A tyrosine on one of the target's beta strands is the only aromatic residue in the patch of surface considered here. The target is a DUF504 domain-containing protein from Pyrodictiaceae, possibly a single domain of it, and the binder is a nanobody of 124 residues. Every structure and every verdict on binding below comes from computation, with no experiment behind it.

Target sequence: MCTRVIVGRKRGVIEEQLRRIIYGNKCLNCTILVVDRARTVGYREIPASVIVKVTQSYLVLKDGTIIPLHRILCIKDERGNIIWKR

Starting nanobody: QVQLQESGGGLVQAGGSLRLSCTVSGRTSDNYVLGWFRQAAGKGREFVAAMTWPVGLTYHTDSVKGRFTISKDSAKNTMYLQMNSLKPEDTAVYYCAHLREGYGVYSPENYDNWGQGTQVTVSS

Backbone model:
């Protein structure tokens, strides 16, 4: 799922990329893919719109879900292009 | 394993206040969520409030919003539930609980460790 990388994007600190997306409104319809071993495909997709907080260590979702940053596989834009990859 | 112990319950008249405590011990991750639930006689456990650690985001059920305040003392590994303007319908056993990583705060089945509970009784 996270196998294609957009040319011209540098691999940066995941926290900084998330802050640009969440607080800077840099990707209104981005999707964050995270490891989820309970799912058959091994990951789940999280819309950027449900993320309310980004820290050095984790995301917080609207319902209080805590997701450690190290579980994030990649971030996709609304066209499906990979804009960040682990 | 995380271990949780509640205290501070008791009998109080309607309109009164109580402060519940939940002391955390044992092994925790660097980031975790604790919640308060309550269970009235003959009912299931109902979500009351939750707080994230260390960030301190809070969640409250609508019926307690404005009356209950969740807080923490990180030095003491203790979460508090300040309950003001208590009503007879707040009568229940109150539990603190630890949320399973990757789950939302509202459903009791998402919590993997529970305290023993503390009784709160609000009389007319």
């Amino acid at each position: 799922m996270c196998t294609r990388v957009i040319v011209g994007r540098k691999r940066g600190v995941i926290e900084e990329q998330l802050r640009r997306i969440i607080y800077g409104n840099k990707c209104l319809n981005c999707t964050i893919l995270v490891v989820d071993r309970a799912r058959t495909v091994g990951y789940r997709e999280i819309p950027a719109s449900v993320i309310v907080k980004v820290t050095q260590s984790y995301l917080v979702l609207k319902d209080g879900t805590i997701i450690p940053l190290h579980r994030i596989l990649c971030i996709k834009d609304e066209r499906g292009n990979i804009i960040w990859k682990r | 394993q995380v271990q949780l112990q509640e205290s501070g319950g008791g009998l109080v008249q309607a309109g009164g206040s109580l402060r519940l405590s939940c002391t955390v011990s044992g092994r925790t991750s660097d980031n975790y969520v604790l919640g308060w639930f309550r269970q009235a006689a003959g009912k299931g456990r109902e979500f009351v409030a939750a707080m994230t650690w260390p960030v301190g985001l809070t969640y409250h059920t609508d019926s307690v919003k404005g009356r209950f305040t969740i807080s923490k003392d990180s030095a003491k590994n203790t979460m508090y539930l300040q309950m003001n303007s208590l009503k007879p319908e707040d009568t229940a056993v109150y539990y603190c609980a630890h949320l399973r990583e990757g789950y939302g705060v509202y459903s009791p089945e998402n919590y993997d460790n529970w305290g023993q509970g503390t009784q709160v009784t609000v009389s007319s």

Residues are numbered sequentially along each chain, so the nanobody's numbers follow no antibody scheme. Each trial alters the current lead, meaning the best design so far, and is compared with it. The first lead is the starting nanobody, which the model cannot place reliably on the target.

## Trial 1: V105I

The swap lengthens binder V105, in CDR3, by one carbon. Without a reliable pose, the valine has no known partners. All told, the V105I variant is predicted to bind the target more weakly. Its placement is uncertain too, so contacts cannot explain the decline, and the valine stays.

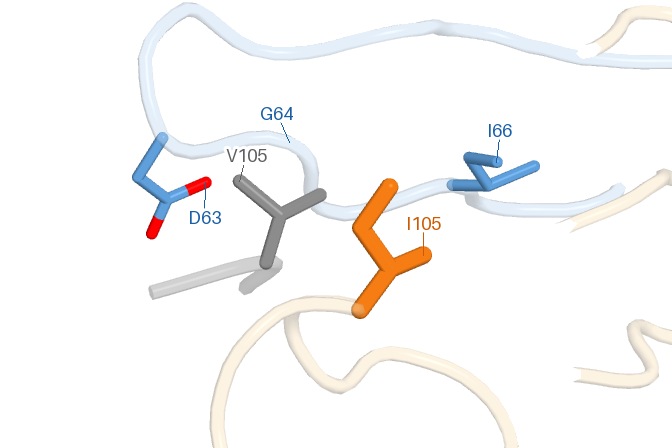
V105I is shown near target D63, G64 and I66, with the old side chain gray, the new one orange and target residues blue. Throughout, dashed lines are the polar contacts of just the one model drawn; only those that persist from model to model count as bonds in the text.

## Trial 2: Y59L

Binder Y59, in CDR2, also has no assignable contacts, and here it trades its ring and hydroxyl for a leucine. Given Y59L, the model would expect binding that is essentially unaltered. The lead is unchanged. Neither design docks convincingly, so the tie says little about what this position needs in a formed interface.

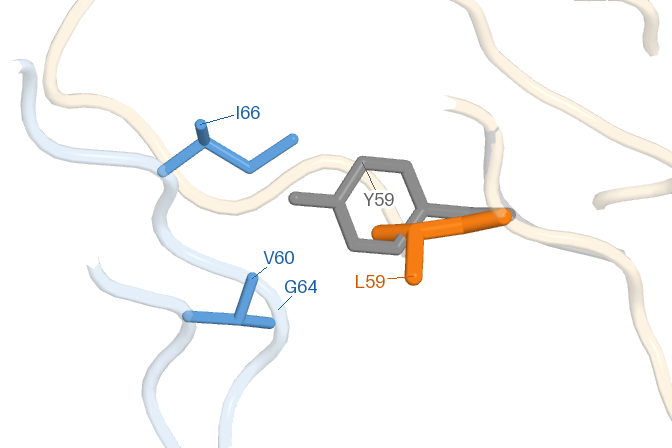
Y59L is shown with target V60, G64 and I66, the old binder laid onto the new pose.

## Trial 3: V33A

Binder V33, in CDR1, shrinks to alanine, again with no known contacts to lose. The V33A variant is predicted to be a far stronger binder than the current lead, and it takes that role.

A credible pose now appears, in which A33 only grazes target I66. Such a light touch is unlikely to account for the gain. More plausibly, the branched valine obstructs the approach to the target or the arrangement of nearby loops, and alanine makes room.

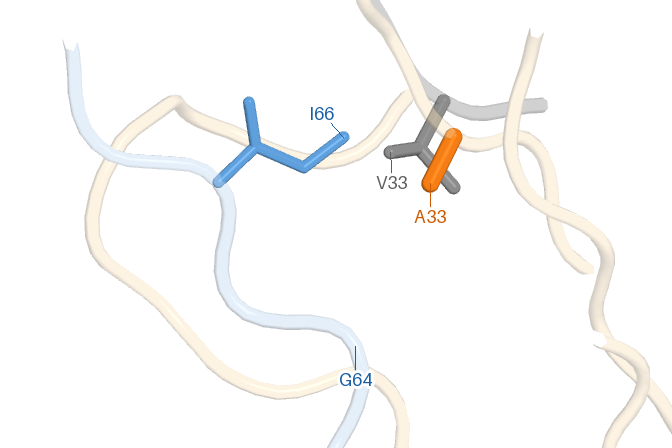
V33A is shown beside target G64 and I66.

## Trial 4: S29W

Binder S29, in CDR1, brushes target Y58, the site's tyrosine, and is replaced by tryptophan. Should S29W be adopted, the target is expected to be held far more weakly, so the serine stays.

One might imagine the rings stacking, but W29 finds no lasting contact with the target. Its bulk may instead disturb the loop. An aromatic partner nearby helps only if the backbone aims the new ring at it.

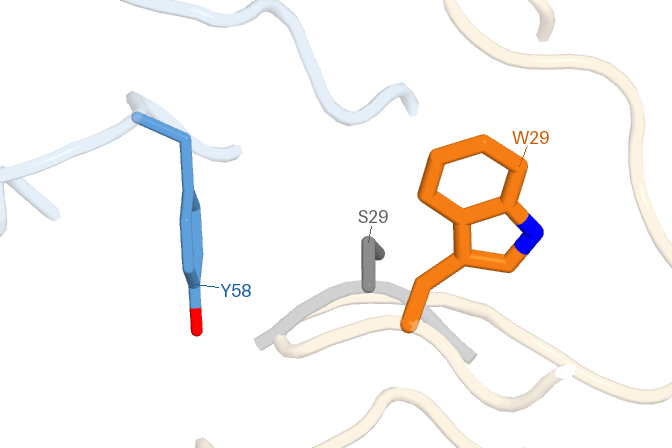
S29W is shown with target Y58.

## Trial 5: N31G

Binder N31, in CDR1, rests against target Y58, and the swap removes its side chain. Relative to the current lead, N31G seems in the model to favor complex formation, and it is carried forward.

G31 makes only glancing contact with target Y58 and I66, but other binder residues gain. D30 now lies against target S57 and hydrogen-bonds to it, while V55 in CDR2 meets target Y58. The benefit probably comes from letting these neighbors settle.

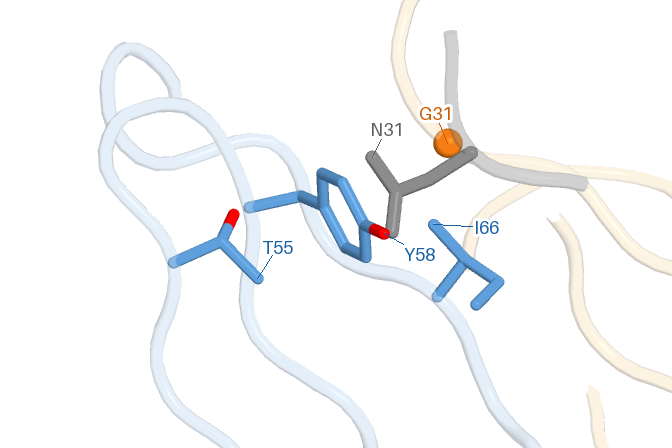
N31G is shown among target T55, Y58 and I66.

## Trial 6: G31N and Y106G

Binder G31, lightly touching target Y58 and I66, returns to asparagine. Binder Y106, a CDR3 residue lying against target D63, becomes glycine. All told, this variant is predicted to bind far more weakly, and neither swap is kept.

The model can no longer place the nanobody with confidence. The variant differs from the trial 3 design only by Y106G, and that design docks with N31 present. The lost pose therefore points to the missing tyrosine, which may both cover target D63 and support CDR3.

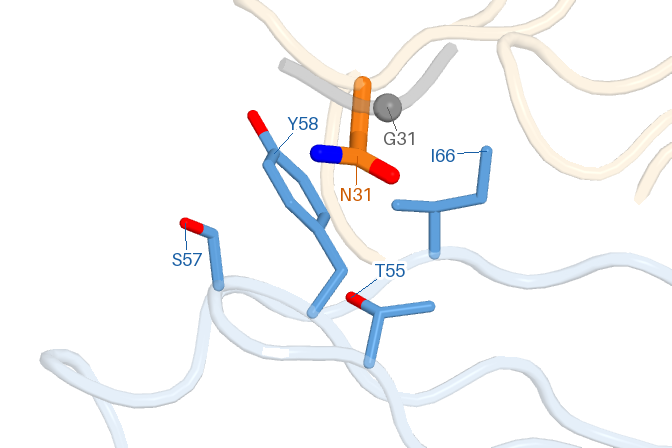
G31N is shown with target T55, S57, Y58 and I66.

## Trial 7: G31D and P54G

Binder G31, still skimming target Y58 and I66, becomes aspartate. Binder P54, which sits against target Y58 from CDR2, becomes glycine. Given G31D and P54G, the model would expect improved binding, and the pair enters the lead alongside V33A.

D31 presses against target Y58, while G54 hardly reaches it. Binder D30 leaves target S57 and hydrogen-bonds to Y58 instead, and binder L57 gains contact with target K53. Removing the rigid proline may let CDR2 adjust as the aspartate takes over at the ring, but neither swap can be credited alone.

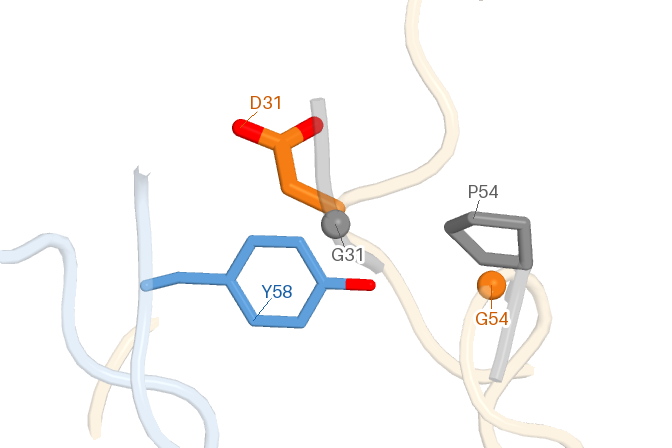
G31D and P54G are shown around target Y58.

## Trial 8: Y59R

In the current lead, binder Y59 lies over target D63 and G64 and hydrogen-bonds to the backbone of target K62 and G64. The swap puts arginine there. The Y59R variant is predicted to be a far weaker binder than the lead and is dropped.

No dependable pose remains. A positive charge near target D63 sounds attractive, but a flexible arginine probably cannot reproduce the fit of a rigid ring that holds a hydroxyl at the target's backbone.

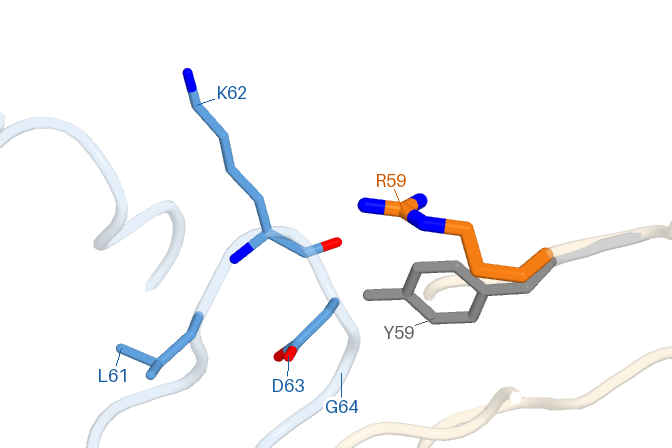
Y59R is shown with target L61, K62, D63 and G64, the variant laid onto the earlier design's pose.

## Trial 9: V55D

Binder V55 nestles against target K53 and Y58, and is changed to aspartate. Should V55D be adopted, the model expects the target to be held far more weakly, so the valine remains.

The docking becomes uncertain, with no sign of a stable salt bridge to the lysine. Much of a lysine side chain is hydrocarbon, and valine likely suits that stem and the adjacent ring. A carboxylate there would have to shed water at considerable cost.

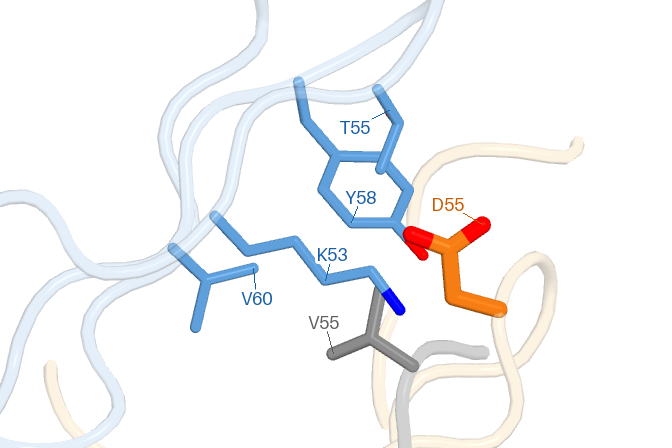
V55D is shown among target K53, T55, Y58 and V60.

## Trial 10: Y59N

Binder Y59, with its hold on the target's K62 to G64 loop, now becomes asparagine. Relative to the current lead, Y59N seems to strongly disfavor the modelled complex, and it is set aside.

Again the nanobody has no trustworthy placement. Asparagine can form hydrogen bonds, but it is probably too short to reach the same backbone atoms, and it offers little surface for packing.

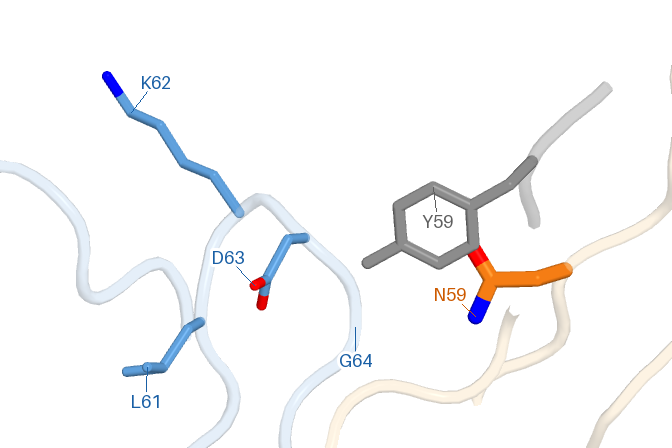
Y59N is shown beside target L61, K62, D63 and G64.

## Trial 11: Y59W

Tryptophan replaces binder Y59, putting a larger ring at the same target loop. All told, the Y59W variant is predicted to bind far more weakly, and the tyrosine stays.

This time a pose survives. W59 contacts target V60, D63 and G64 and bonds to the backbone of K62, but not that of G64. Elsewhere, binder D30 and V55 lose their links to target Y58, and binder L57 loses target K53. An aromatic ring apparently sustains the docking, while the extra bulk may shift the rest of the interface.

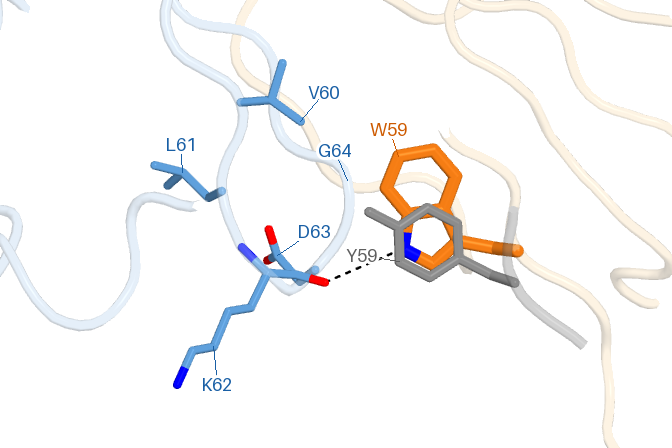
Y59W is shown with target V60, L61, K62, D63 and G64.

## Trial 12: G102A

Binder G102, in CDR3, hydrogen-bonds through its backbone to target R44 and to the backbone of target I66. Alanine adds a methyl group. Given G102A, the model would expect greatly diminished binding, so the glycine is retained.

The variant has no convincing pose. Backbone pairing requires a close approach, and the methyl may either collide with the target strand or forbid a conformation open to glycine.

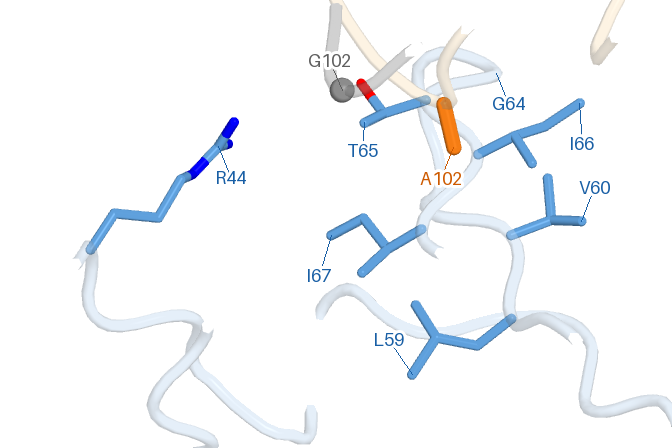
G102A is shown with target R44 and the stretch from G64 to I67, the variant laid onto the earlier design's pose.

## Trial 13: D31T

Binder D31, resting on target Y58, becomes threonine. The D31T variant is predicted to be a far weaker binder than the current lead, which stands.

T31 still touches the ring, yet binder D30 loses its hydrogen bond to target Y58, binder V55 parts from target K53, and binder Y59 loses its bond to the K62 backbone. As in trial 5, this position seems to act through other residues. Threonine's branching or the loss of charge may upset their arrangement.

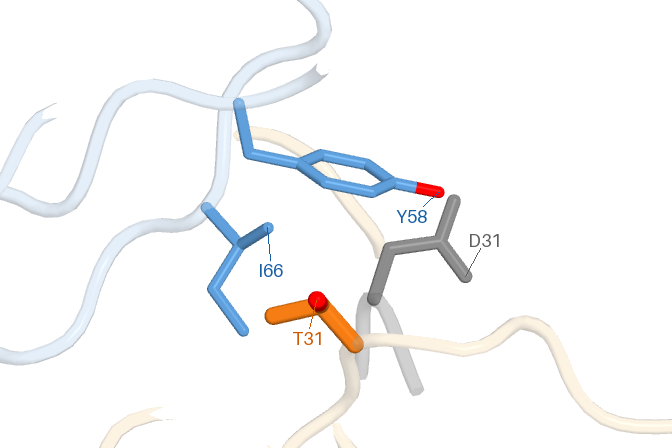
D31T is shown near target Y58 and I66.

## Trial 14: Y59Q and E101R

Binder Y59, at the target's K62 to G64 loop, becomes glutamine. Binder E101, a CDR3 residue that leans on target P68 and forms a salt bridge with target R71, becomes arginine. Should both swaps be adopted, the target is expected to be held far more weakly, so neither goes forward.

The model finds no secure pose. Glutamine lacks the tyrosine's ring, and arginine would bring a like charge toward target R71. Either could be responsible, and this trial cannot separate them.

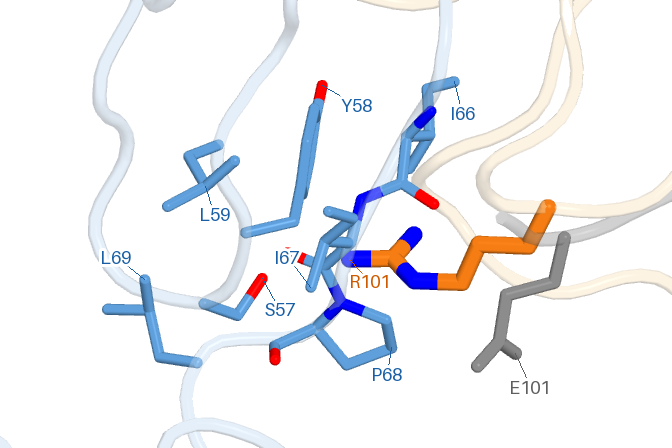
E101R is shown with target Y58, I66 and P68, the variant laid onto the earlier design's pose.

## Trial 15: E101F

Binder E101 alone changes, exchanging the acid that meets target P68 and R71 for phenylalanine. Relative to the current lead, E101F seems to strongly disfavor the computed complex, and the glutamate stays.

F101 contacts target Y58, I66 and P68, and its backbone hydrogen-bonds to target R71. Binder T52 gains contact with target Y58 and I66, and the backbone of binder V55 bonds to Y58. However, the salt bridge is gone, binder D30 and D31 lose target Y58, and V55 loses target K53. The new hydrophobic packing apparently cannot repay the lost charge pair and the displacement of CDR1.

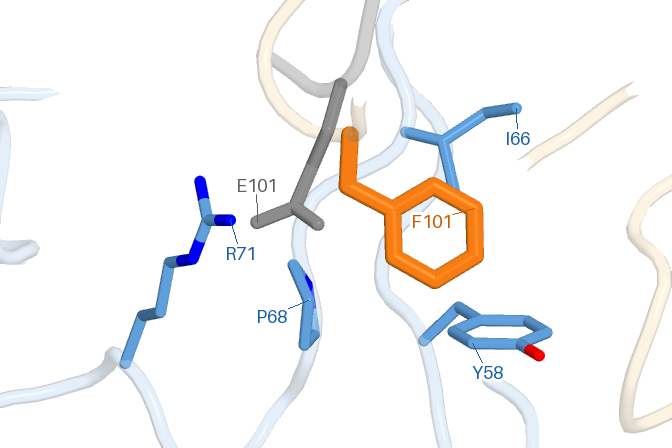
E101F is shown among target Y58, I66, P68 and R71.

## Trial 16: L57Y and G104E

Binder L57, lying against target K53 and V60, becomes tyrosine. Binder G104, whose backbone hydrogen-bonds to target T65, becomes glutamate. All told, this variant is predicted to bind far more weakly, and the lead is unchanged.

Y57 contacts target V52 and K53 but leaves V60. E104 keeps the bond to target T65 and comes up against target D63, while binder D30 loses its bond to target Y58. Repulsion between the acids and a poor fit for the larger ring are both plausible, and neither is isolated.

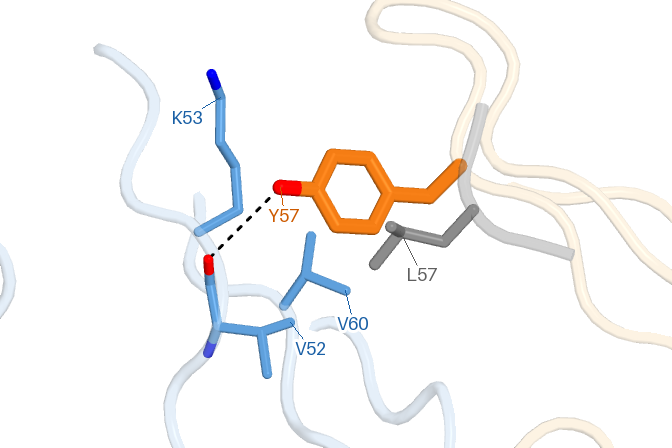
L57Y is shown with target V52, K53 and V60.

## What this target wants

The best design overall comes from trial 7 and differs from the start by N31D, V33A and P54G. It has a confident modelled interface and is predicted to bind far better than the starting nanobody.

Final sequence: QVQLQESGGGLVQAGGSLRLSCTVSGRTSDDYALGWFRQAAGKGREFVAAMTWGVGLTYHTDSVKGRFTISKDSAKNTMYLQMNSLKPEDTAVYYCAHLREGYGVYSPENYDNWGQGTQVTVSS

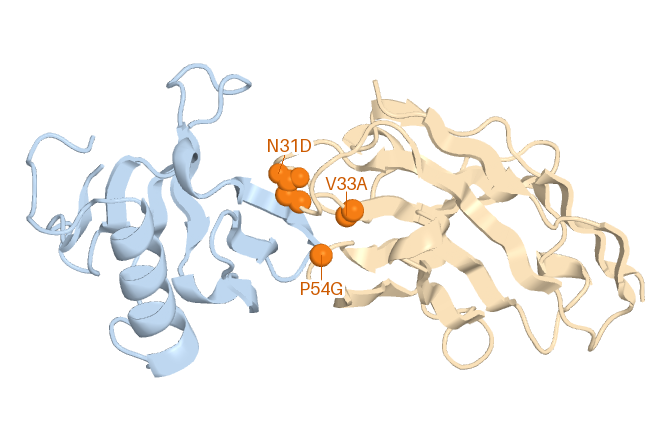
The final complex is shown with the target pale blue, the binder pale orange and the side chains that differ from the start as orange spheres.

The predictions favor a CDR3 that fits closely along the target through its backbone. Binder G102 bonds to target R44 and I66, binder Y103 and G104 to target T65, and binder V105 to the backbone of target D63. Glycine is preferred at 102, flanked by glutamate at 101 to pair with target R71. At the target's K62 to G64 loop, the model favors tyrosines at binder positions 59 and 106, with V105 packing there too.

Around target Y58, the favored arrangement has binder D30 supplying a hydrogen bond and D31 lying against the ring, with G54 supported only in combination with D31. Modest hydrophobic side chains at binder 55 and 57 cover target K53, Y58 and V60, and a small alanine at binder 33 gives the clearest predicted gain.

The predictions argue against tryptophan at binder 29, threonine at 31, aspartate at 55, any side chain at 102, and giving up the tyrosine at 59 or the acid at 101. On this surface, they favor room for the loops to settle over added bulk.